Side-chain edits in a nanobody directed at a tetratricopeptide repeat protein

The target is a tetratricopeptide repeat protein with the sequence: MNFTSFQQSISSSAPPSEASLYLQALWHDAKGDWDKAHVLIQDLPDQNAAWIHAYLHRKEGDNWNADYWYRRAGKKRPQQTLEEEWQSIASALLEEE

The binder is a nanobody, numbered sequentially rather than by an antibody scheme, and starts as: QVQLQESGGGLVQPGGSLRLSCAASGFPANVWRMSWVRQAPGEGREWVSDINPFFGITEYADSVKGRFTIARDNVKNTLYLLMDSLKSDDTAVYYCARYKGWPSIDEDFGYWGQGTQVTVSS

Structure prediction before any mutation:
């Protein structure tokens, strides 16, 4: 699955069956379900989960909590817009597949 | 600091049209799911329409489908509801809302404006 097909899947009623939990979290965020996105990754221990966690807190305006999770992801809070960061995360995850 | 302010309501005759506006401040509206919800006198709140983050995918309640259009102006940070072919059943206070999750009347999941009155009457 490439980025274009993942982005197109946002029109569907469910995430692609082959999408990882991380991609599913981004999918739900793009559908407007922040809570579902957060639940899917909040207990996962790795850096990809931390990056999505940070992005979700930046999106809600909780920059203190976002910076905690950026550090755990090995990153800094970006200068990108939220939409640009969503695309960066999704692209990075899809390259790892 | 999240604020939503609706405007554009009024009195119209059946078959008429209105455009409601919701000015958003304190957050970029295009990255959140934004909704119109209405409440008729003596009734519970009824979901009307959503627009999804980023890509602007829209959904409508069956009662308004084909008559109402939700739209967003990212430059003005403003949500719109274009209402055509209005009926007496559309009489309600219309609220703009931002939700964190799937549509819910629970305050834990969203921010609400103060509402704008729409009255459809002959």
């Amino acid at each position: 699955m490439n980025f274009t097909s993942f982005q197109q899947s946002i029109s569907s009623s469910a995430p692609p069956s082959e999408a990882s939990l991380y991609l599913q979290a981004l999918w739900h965020d793009a559908k407007g379900d922040w809570d579902k996105a957060h639940v899917l990754i909040q207990d996962l221990p790795d850096q990809n989960a931390a990056w999505i966690h940070a992005y979700l807190h930046r999106k809600e305006g909780d920059n203190w909590n976002a910076d905690y999770w950026y550090r755990r992801a090995g990153k800094k809070r970006p200068q990108q817009t939220l939409e640009e960061e969503w695309q960066s995360i999704a692209s990075a995850l899809l390259e790892e597949e | 600091q999240v604020q939503l302010q609706e405007s554009g309501g009024g009195l119209v005759q059946p078959g008429g049209s209105l455009r409601l506006s919701c000015a958003a401040s304190g957050f970029p509206a295009n990255v959140w799911r934004m909704s119109w919800v209405r409440q008729a006198p003596g009734e519970g709140r009824e979901w009307v329409s959503d627009i999804n983050p980023f890509f602007g995918i829209t959904e409508y309640a069956d009662s308004v489908k084909g008559r109402f259009t939700i739209a967003r102006d990212n430059v003005k940070n403003t949500l719109y509801l274009l209402m055509d072919s209005l009926k007496s059943d559309d009489t309600a206070v219309y609220y703009c809302a931002r939700y964190k999750g799937w549509p819910s009347i629970d305050e834990d999941f969203g921010y609400w404006g103060q509402g704008t009155q729409v009255t459809v009457s002959s």

All structures and binding effects described here are computed, and none is measured in a laboratory.

The first round puts tyrosine in place of Arg33 in the binder's CDR1. The starting design cannot be placed reliably on the target, so the contacts of this arginine, like those of its other residues, are unknown. The variant's predicted grip on the target is looser than before, and the starting design remains the incumbent. The edit trades a positive charge for an aromatic ring, but the new complex is too uncertain to show why that matters.

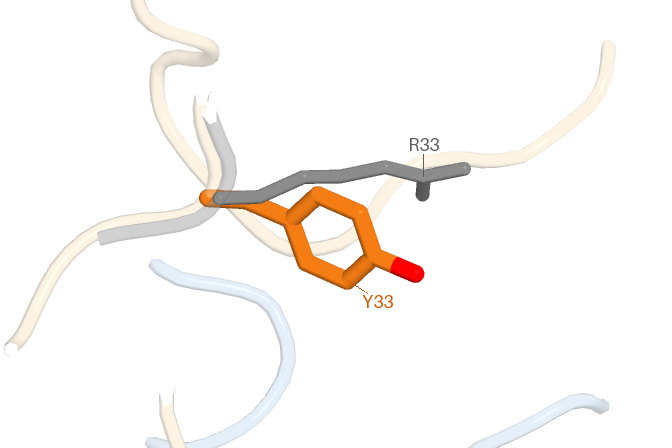
Tyrosine (orange) in place of binder Arg33 (gray), with the old binder laid onto the new pose and no target residue, otherwise blue, near enough to draw. In every panel, a dashed line is a polar contact in that particular model; the discussion ignores those that don't recur across predictions.

The second round places aspartate at Asn30 in CDR1 and phenylalanine at Ile57 in CDR2. What the pair does is reduce predicted binding. With the binder's position still unresolved, the added negative charge and the larger hydrophobic side chain cannot be judged separately.

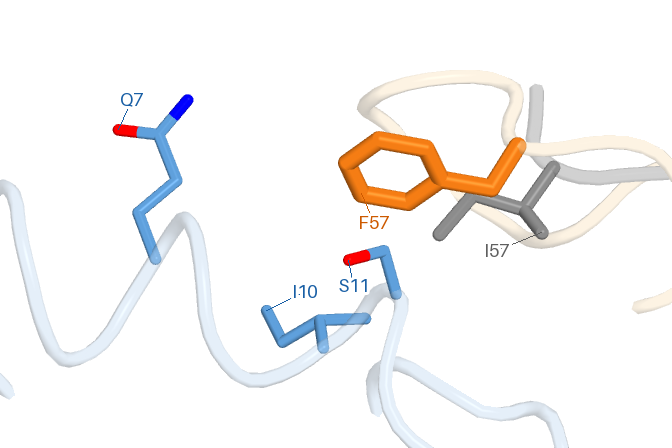
Phenylalanine in place of binder Ile57, with target Gln7, Ile10 and Ser11.

In the third round, tyrosine replaces Trp32 in CDR1 and glycine replaces Asn52 in CDR2. Where these edits are made, the modelled affinity slips. One shrinks an aromatic ring system and the other removes a polar side chain, but no dependable contacts link either to the loss.

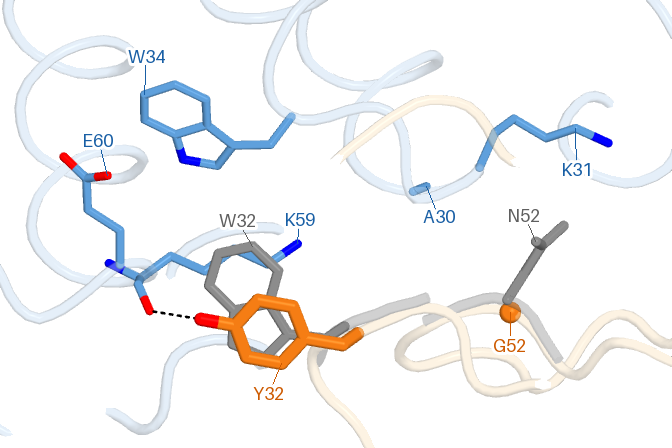
Tyrosine in place of binder Trp32 and glycine in place of Asn52, with target Ala30, Lys31, Trp34, Lys59 and Glu60.

The fourth round puts phenylalanine in place of both Ile57 in CDR2 and Gly101 in CDR3. Introduced into the incumbent, the edits produce a computed loss in binding. Replacing glycine restricts a loop's backbone as well as adding bulk, although the model offers no credible arrangement in which to examine either effect.

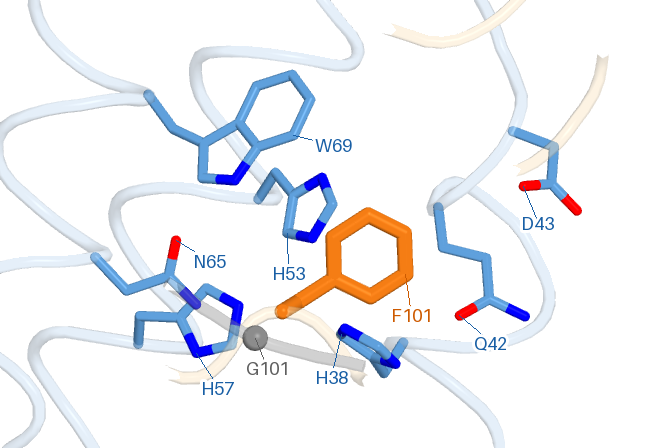
Phenylalanine in place of binder Gly101, with the old binder laid onto the new pose, among target residues including His38, Gln42, His53, His57 and Trp69.

The fifth round alters CDR1 alone, with lysine in place of Asn30 and leucine in place of Trp32. This variant is expected to hold the target more loosely than the incumbent, and its placement is again doubtful. Both replacements of binder Trp32 accompany a loss, which may reflect a need for its broad ring, but neither is tested alone.

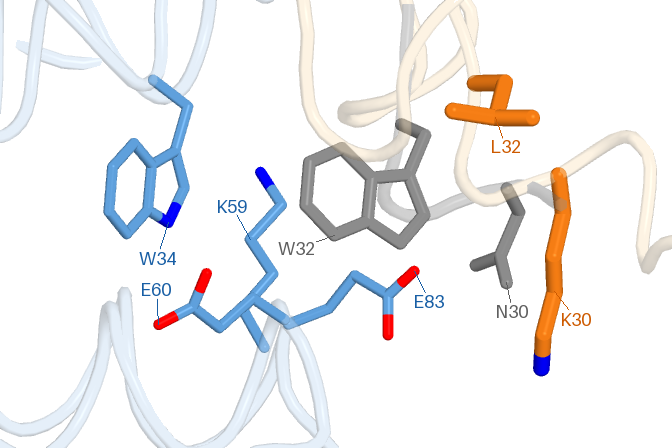
Leucine in place of binder Trp32 and lysine in place of Asn30, with target Trp34, Lys59, Glu60 and Glu83.

The sixth round returns to binder Arg33 and substitutes threonine. The effect is to reduce modelled binding, with no trustworthy contacts to explain it. Since a small polar residue and a large aromatic one both fall short as single edits, the reach or charge of arginine probably matters here.

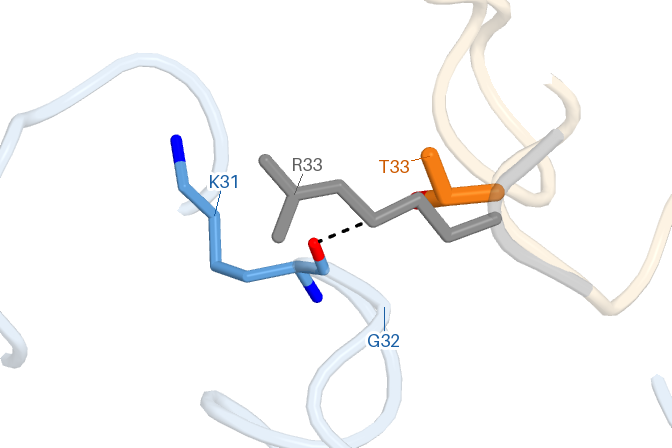
Threonine in place of binder Arg33, with target Lys31 and Gly32.

The seventh round combines methionine in place of Phe54 in CDR2 with glutamine in place of Tyr99 and asparagine in place of Trp102, both in CDR3. With these edits the predicted affinity falls. Each removes an aromatic side chain, so lost packing surface is a possible cause, but the complex remains undefined and no single edit can be blamed.

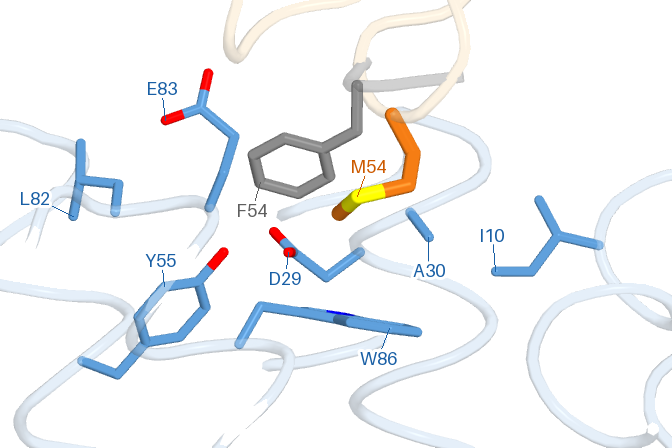
Methionine in place of binder Phe54, with target residues including Ala30, Tyr55, Leu82, Glu83 and Trp86.

The eighth round puts tryptophan in place of Pro28 and glutamate in place of Asn30 in CDR1, with leucine in place of Gly101 in CDR3. Together they produce a loss in computed binding, and the starting design is kept. Bulk, charge and backbone freedom all change at once, and no clear binding mode emerges to distinguish their effects.

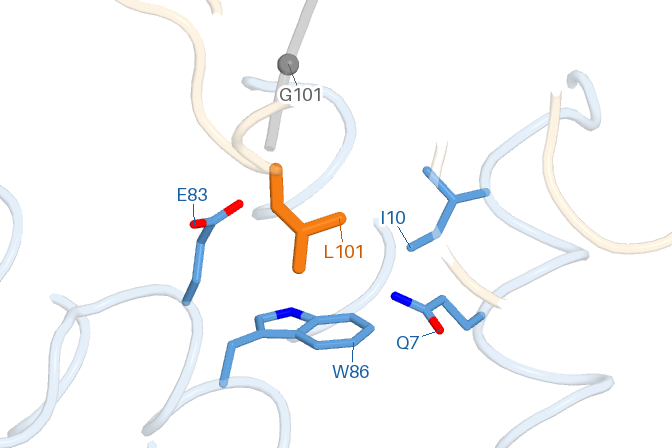
Leucine in place of binder Gly101, with the old binder laid onto the new pose, beside target Gln7, Ile10, Glu83 and Trp86.

The ninth round tests tyrosine in place of binder Ile57. The variant's predicted grip is about as tight as before, so the edit is not retained. The model does now locate the side chain, which rests against Ile10 and Ser11 on a target helix. That surface seems to accommodate a ring without rewarding it.

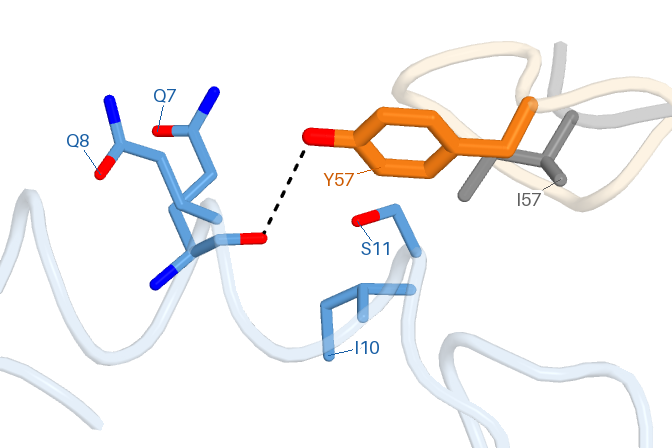
Tyrosine in place of binder Ile57, with target Gln7, Gln8, Ile10 and Ser11.

The tenth round rewrites a stretch of CDR3 whose contacts in the incumbent are unknown, with phenylalanine in place of Tyr99 and arginine in place of both Lys100 and Gly101. What these edits do is boost predicted binding, and the variant becomes the incumbent.

Binder Arg100 and Arg101 each lie against target Asp35 and form a salt bridge with it. The backbone of Arg100 also hydrogen-bonds to the backbone of target Trp34 and Asp35, while binder Phe99 only grazes Gly32 in a target loop. Arginine's flat, charged end pairs well with a carboxylate and plausibly anchors CDR3, although the gain belongs to the edits as a group.

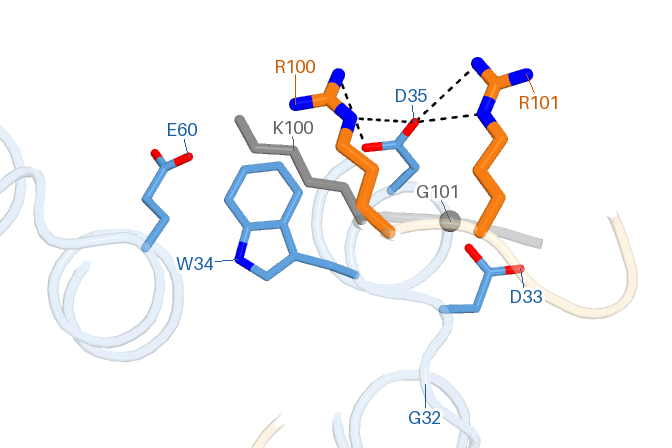
Arginine in place of binder Lys100 and Gly101, with target Gly32, Asp33, Trp34, Asp35 and Glu60.

The eleventh round puts asparagine in place of Pro53 and isoleucine in place of Phe54 in CDR2, with tyrosine in place of Arg101 in CDR3. In the incumbent, the proline touches target Ala30 and Gly32, the phenylalanine meets target Ala30, Glu83 and Trp86, and the arginine pairs with target Asp35. Where these edits are made, the modelled affinity drops sharply. The binder no longer has a well-defined position, perhaps because a rigid residue, an aromatic contact and a salt bridge are given up together.

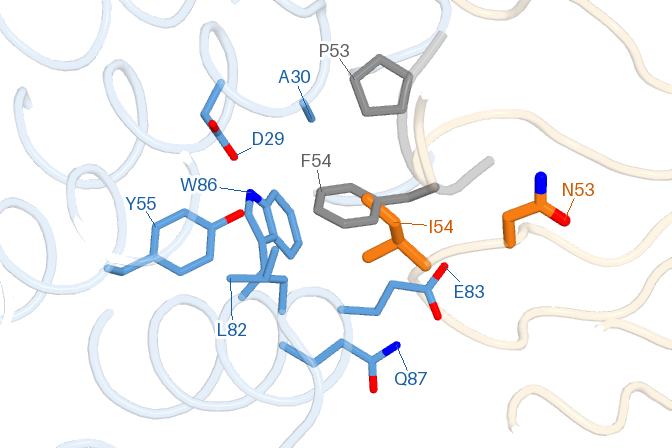
Isoleucine in place of binder Phe54 and asparagine in place of Pro53, with target residues including Asp29, Ala30, Tyr55, Glu83 and Trp86.

The twelfth round tests tyrosine in place of binder Phe54, whose ring sits against target Ala30, Glu83 and Trp86. Introduced into the incumbent, the edit produces a predicted gain in binding and is carried forward. Binder Tyr54 keeps contact with target Glu83 and Trp86, meets Leu82 instead of Ala30, and forms a hydrogen bond to target Tyr55. The hydroxyl is the only chemical difference, so the gain probably comes from reaching a polar partner while the ring stays packed.

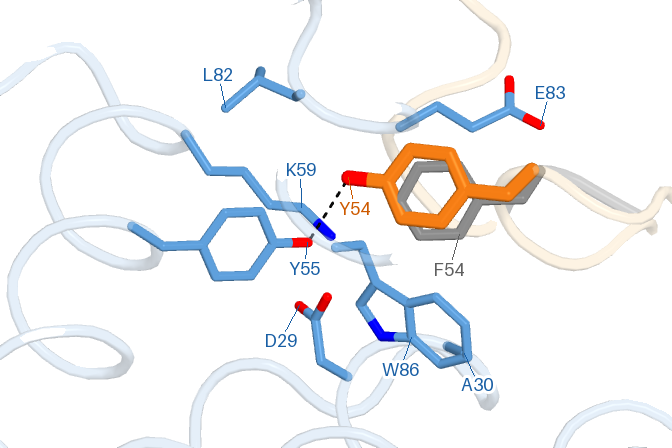
Tyrosine in place of binder Phe54, with target residues including Ala30, Tyr55, Leu82, Glu83 and Trp86.

The thirteenth round puts glycine in place of binder Asn52, which touches target Lys31, and alanine in place of Asp108, a CDR3 residue with no persistent target contact. The variant's computed grip is tighter than before, and it becomes the incumbent.

Neither new residue makes a lasting contact with the target, but the neighboring binder Pro53 now reaches target Lys31. Glycine may let CDR2 settle differently, or removing the aspartate's charge may help indirectly. The same glycine accompanies a loss in the third round, with another partner edit and another background, so it cannot be called favorable by itself.

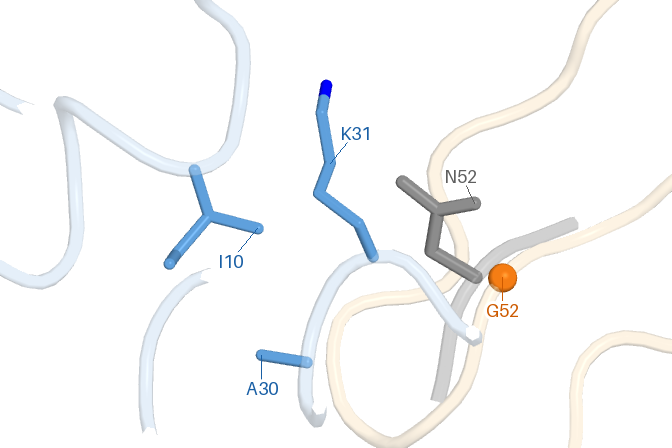
Glycine in place of binder Asn52, with target Ile10, Ala30 and Lys31.

The fourteenth round puts glutamate in place of binder Pro53 and tyrosine in place of both Arg101 and Trp102. The proline lies across target Ala30, Lys31 and Gly32, the arginine bridges to target Asp35, and the tryptophan leans on target Lys31. The combined effect is to reduce predicted binding greatly, leaving no reliable picture of the complex. A charge at a close-packed position and the loss of a salt bridge are both plausible causes, as is the smaller ring at position 102.

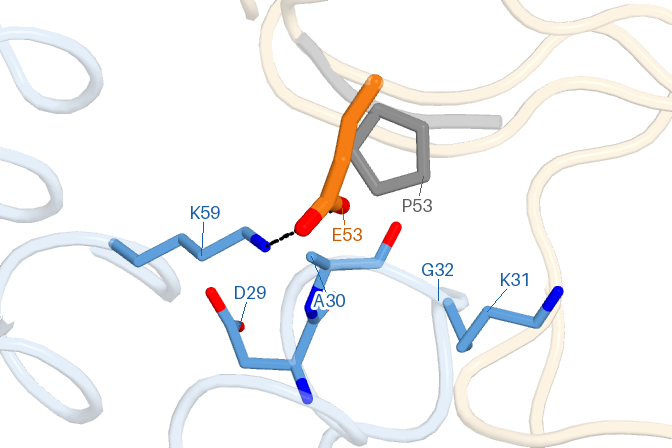
Glutamate in place of binder Pro53, with target Asp29, Ala30, Lys31, Gly32 and Lys59.

The fifteenth round changes binder Pro53 alone, setting leucine where the proline meets target Ala30, Lys31 and Gly32 at the end of a helix. With this edit the expected affinity falls steeply. Leu53 touches target Asp29 and Ala30 but not Lys31 or Gly32. In CDR3, Arg101 loses its packing against target Asp35, and Trp102 shifts from target Lys31 to Gly32. The compact proline ring thus appears to seat the binder in a way that a longer hydrophobic side chain does not.

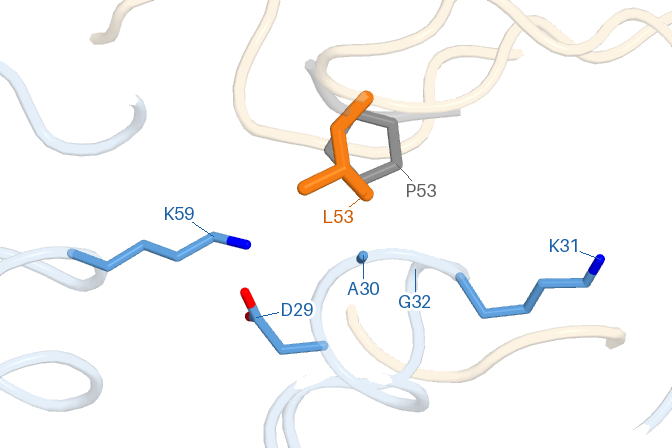
Leucine in place of binder Pro53, with target Asp29, Ala30, Lys31, Gly32 and Lys59.

The sixteenth round puts threonine in place of binder Ile57, which rests on target Ile10 and Ser11. Introduced into the incumbent, it produces a large loss in modelled binding. Thr57 still touches target Ser11 but no longer reaches Ile10. Threonine is branched like isoleucine but smaller and more polar, whereas the tyrosine tolerated earlier spans both target residues. This position probably needs enough nonpolar surface to cover target Ile10.

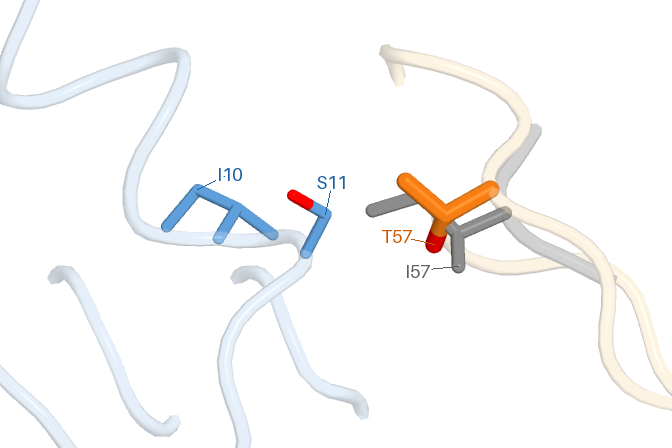
Threonine in place of binder Ile57, with target Ile10 and Ser11.

The best design overall is the incumbent from the thirteenth round, which differs from the start by Gly52, Tyr54, Phe99, Arg100, Arg101 and Ala108. It is predicted to bind far better than the starting design, and its interface is modelled with confidence.

Its sequence is: QVQLQESGGGLVQPGGSLRLSCAASGFPANVWRMSWVRQAPGEGREWVSDIGPYFGITEYADSVKGRFTIARDNVKNTLYLLMDSLKSDDTAVYYCARFRRWPSIDEAFGYWGQGTQVTVSS

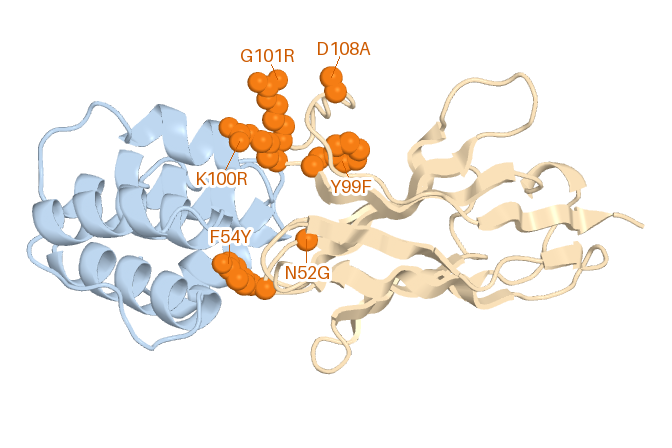
The whole final complex, with the target in pale blue, the binder in pale orange and the side chains that differ from the start as orange spheres.

Against this target, the predictions favor a CDR2 built for close packing, and single edits give the clearest evidence there. Binder position 53 favors compact proline against target Ala30 to Gly32. Position 54 favors tyrosine, whose ring meets target Leu82, Glu83 and Trp86 while it hydrogen-bonds to target Tyr55. Position 57 favors a sizeable, largely nonpolar side chain over target Ile10 and Ser11. Between them, binder Phe55, which is never varied, covers target Gln7, Ile10 and Trp86.

In CDR3, the predictions favor arginines at positions 100 and 101 facing target Asp35, with Trp102 against target Lys31, although this evidence comes from combined edits. In CDR1 they favor keeping Arg33, which hydrogen-bonds to the backbone of target Lys31. Binder Trp32 supplies a broad ring against target Trp34, Lys59 and Glu60, and the unvaried binder Val31 touches target Lys59 and Leu82 and hydrogen-bonds to that lysine through its backbone.

The changes most clearly disfavored in the predictions are leucine in place of binder Pro53, threonine in place of Ile57, and tyrosine or threonine in place of Arg33. With less certainty, they also argue against combinations that shrink or remove the binder's rings at positions 32, 54 and 102, or that put an uncharged, bulky residue at position 101.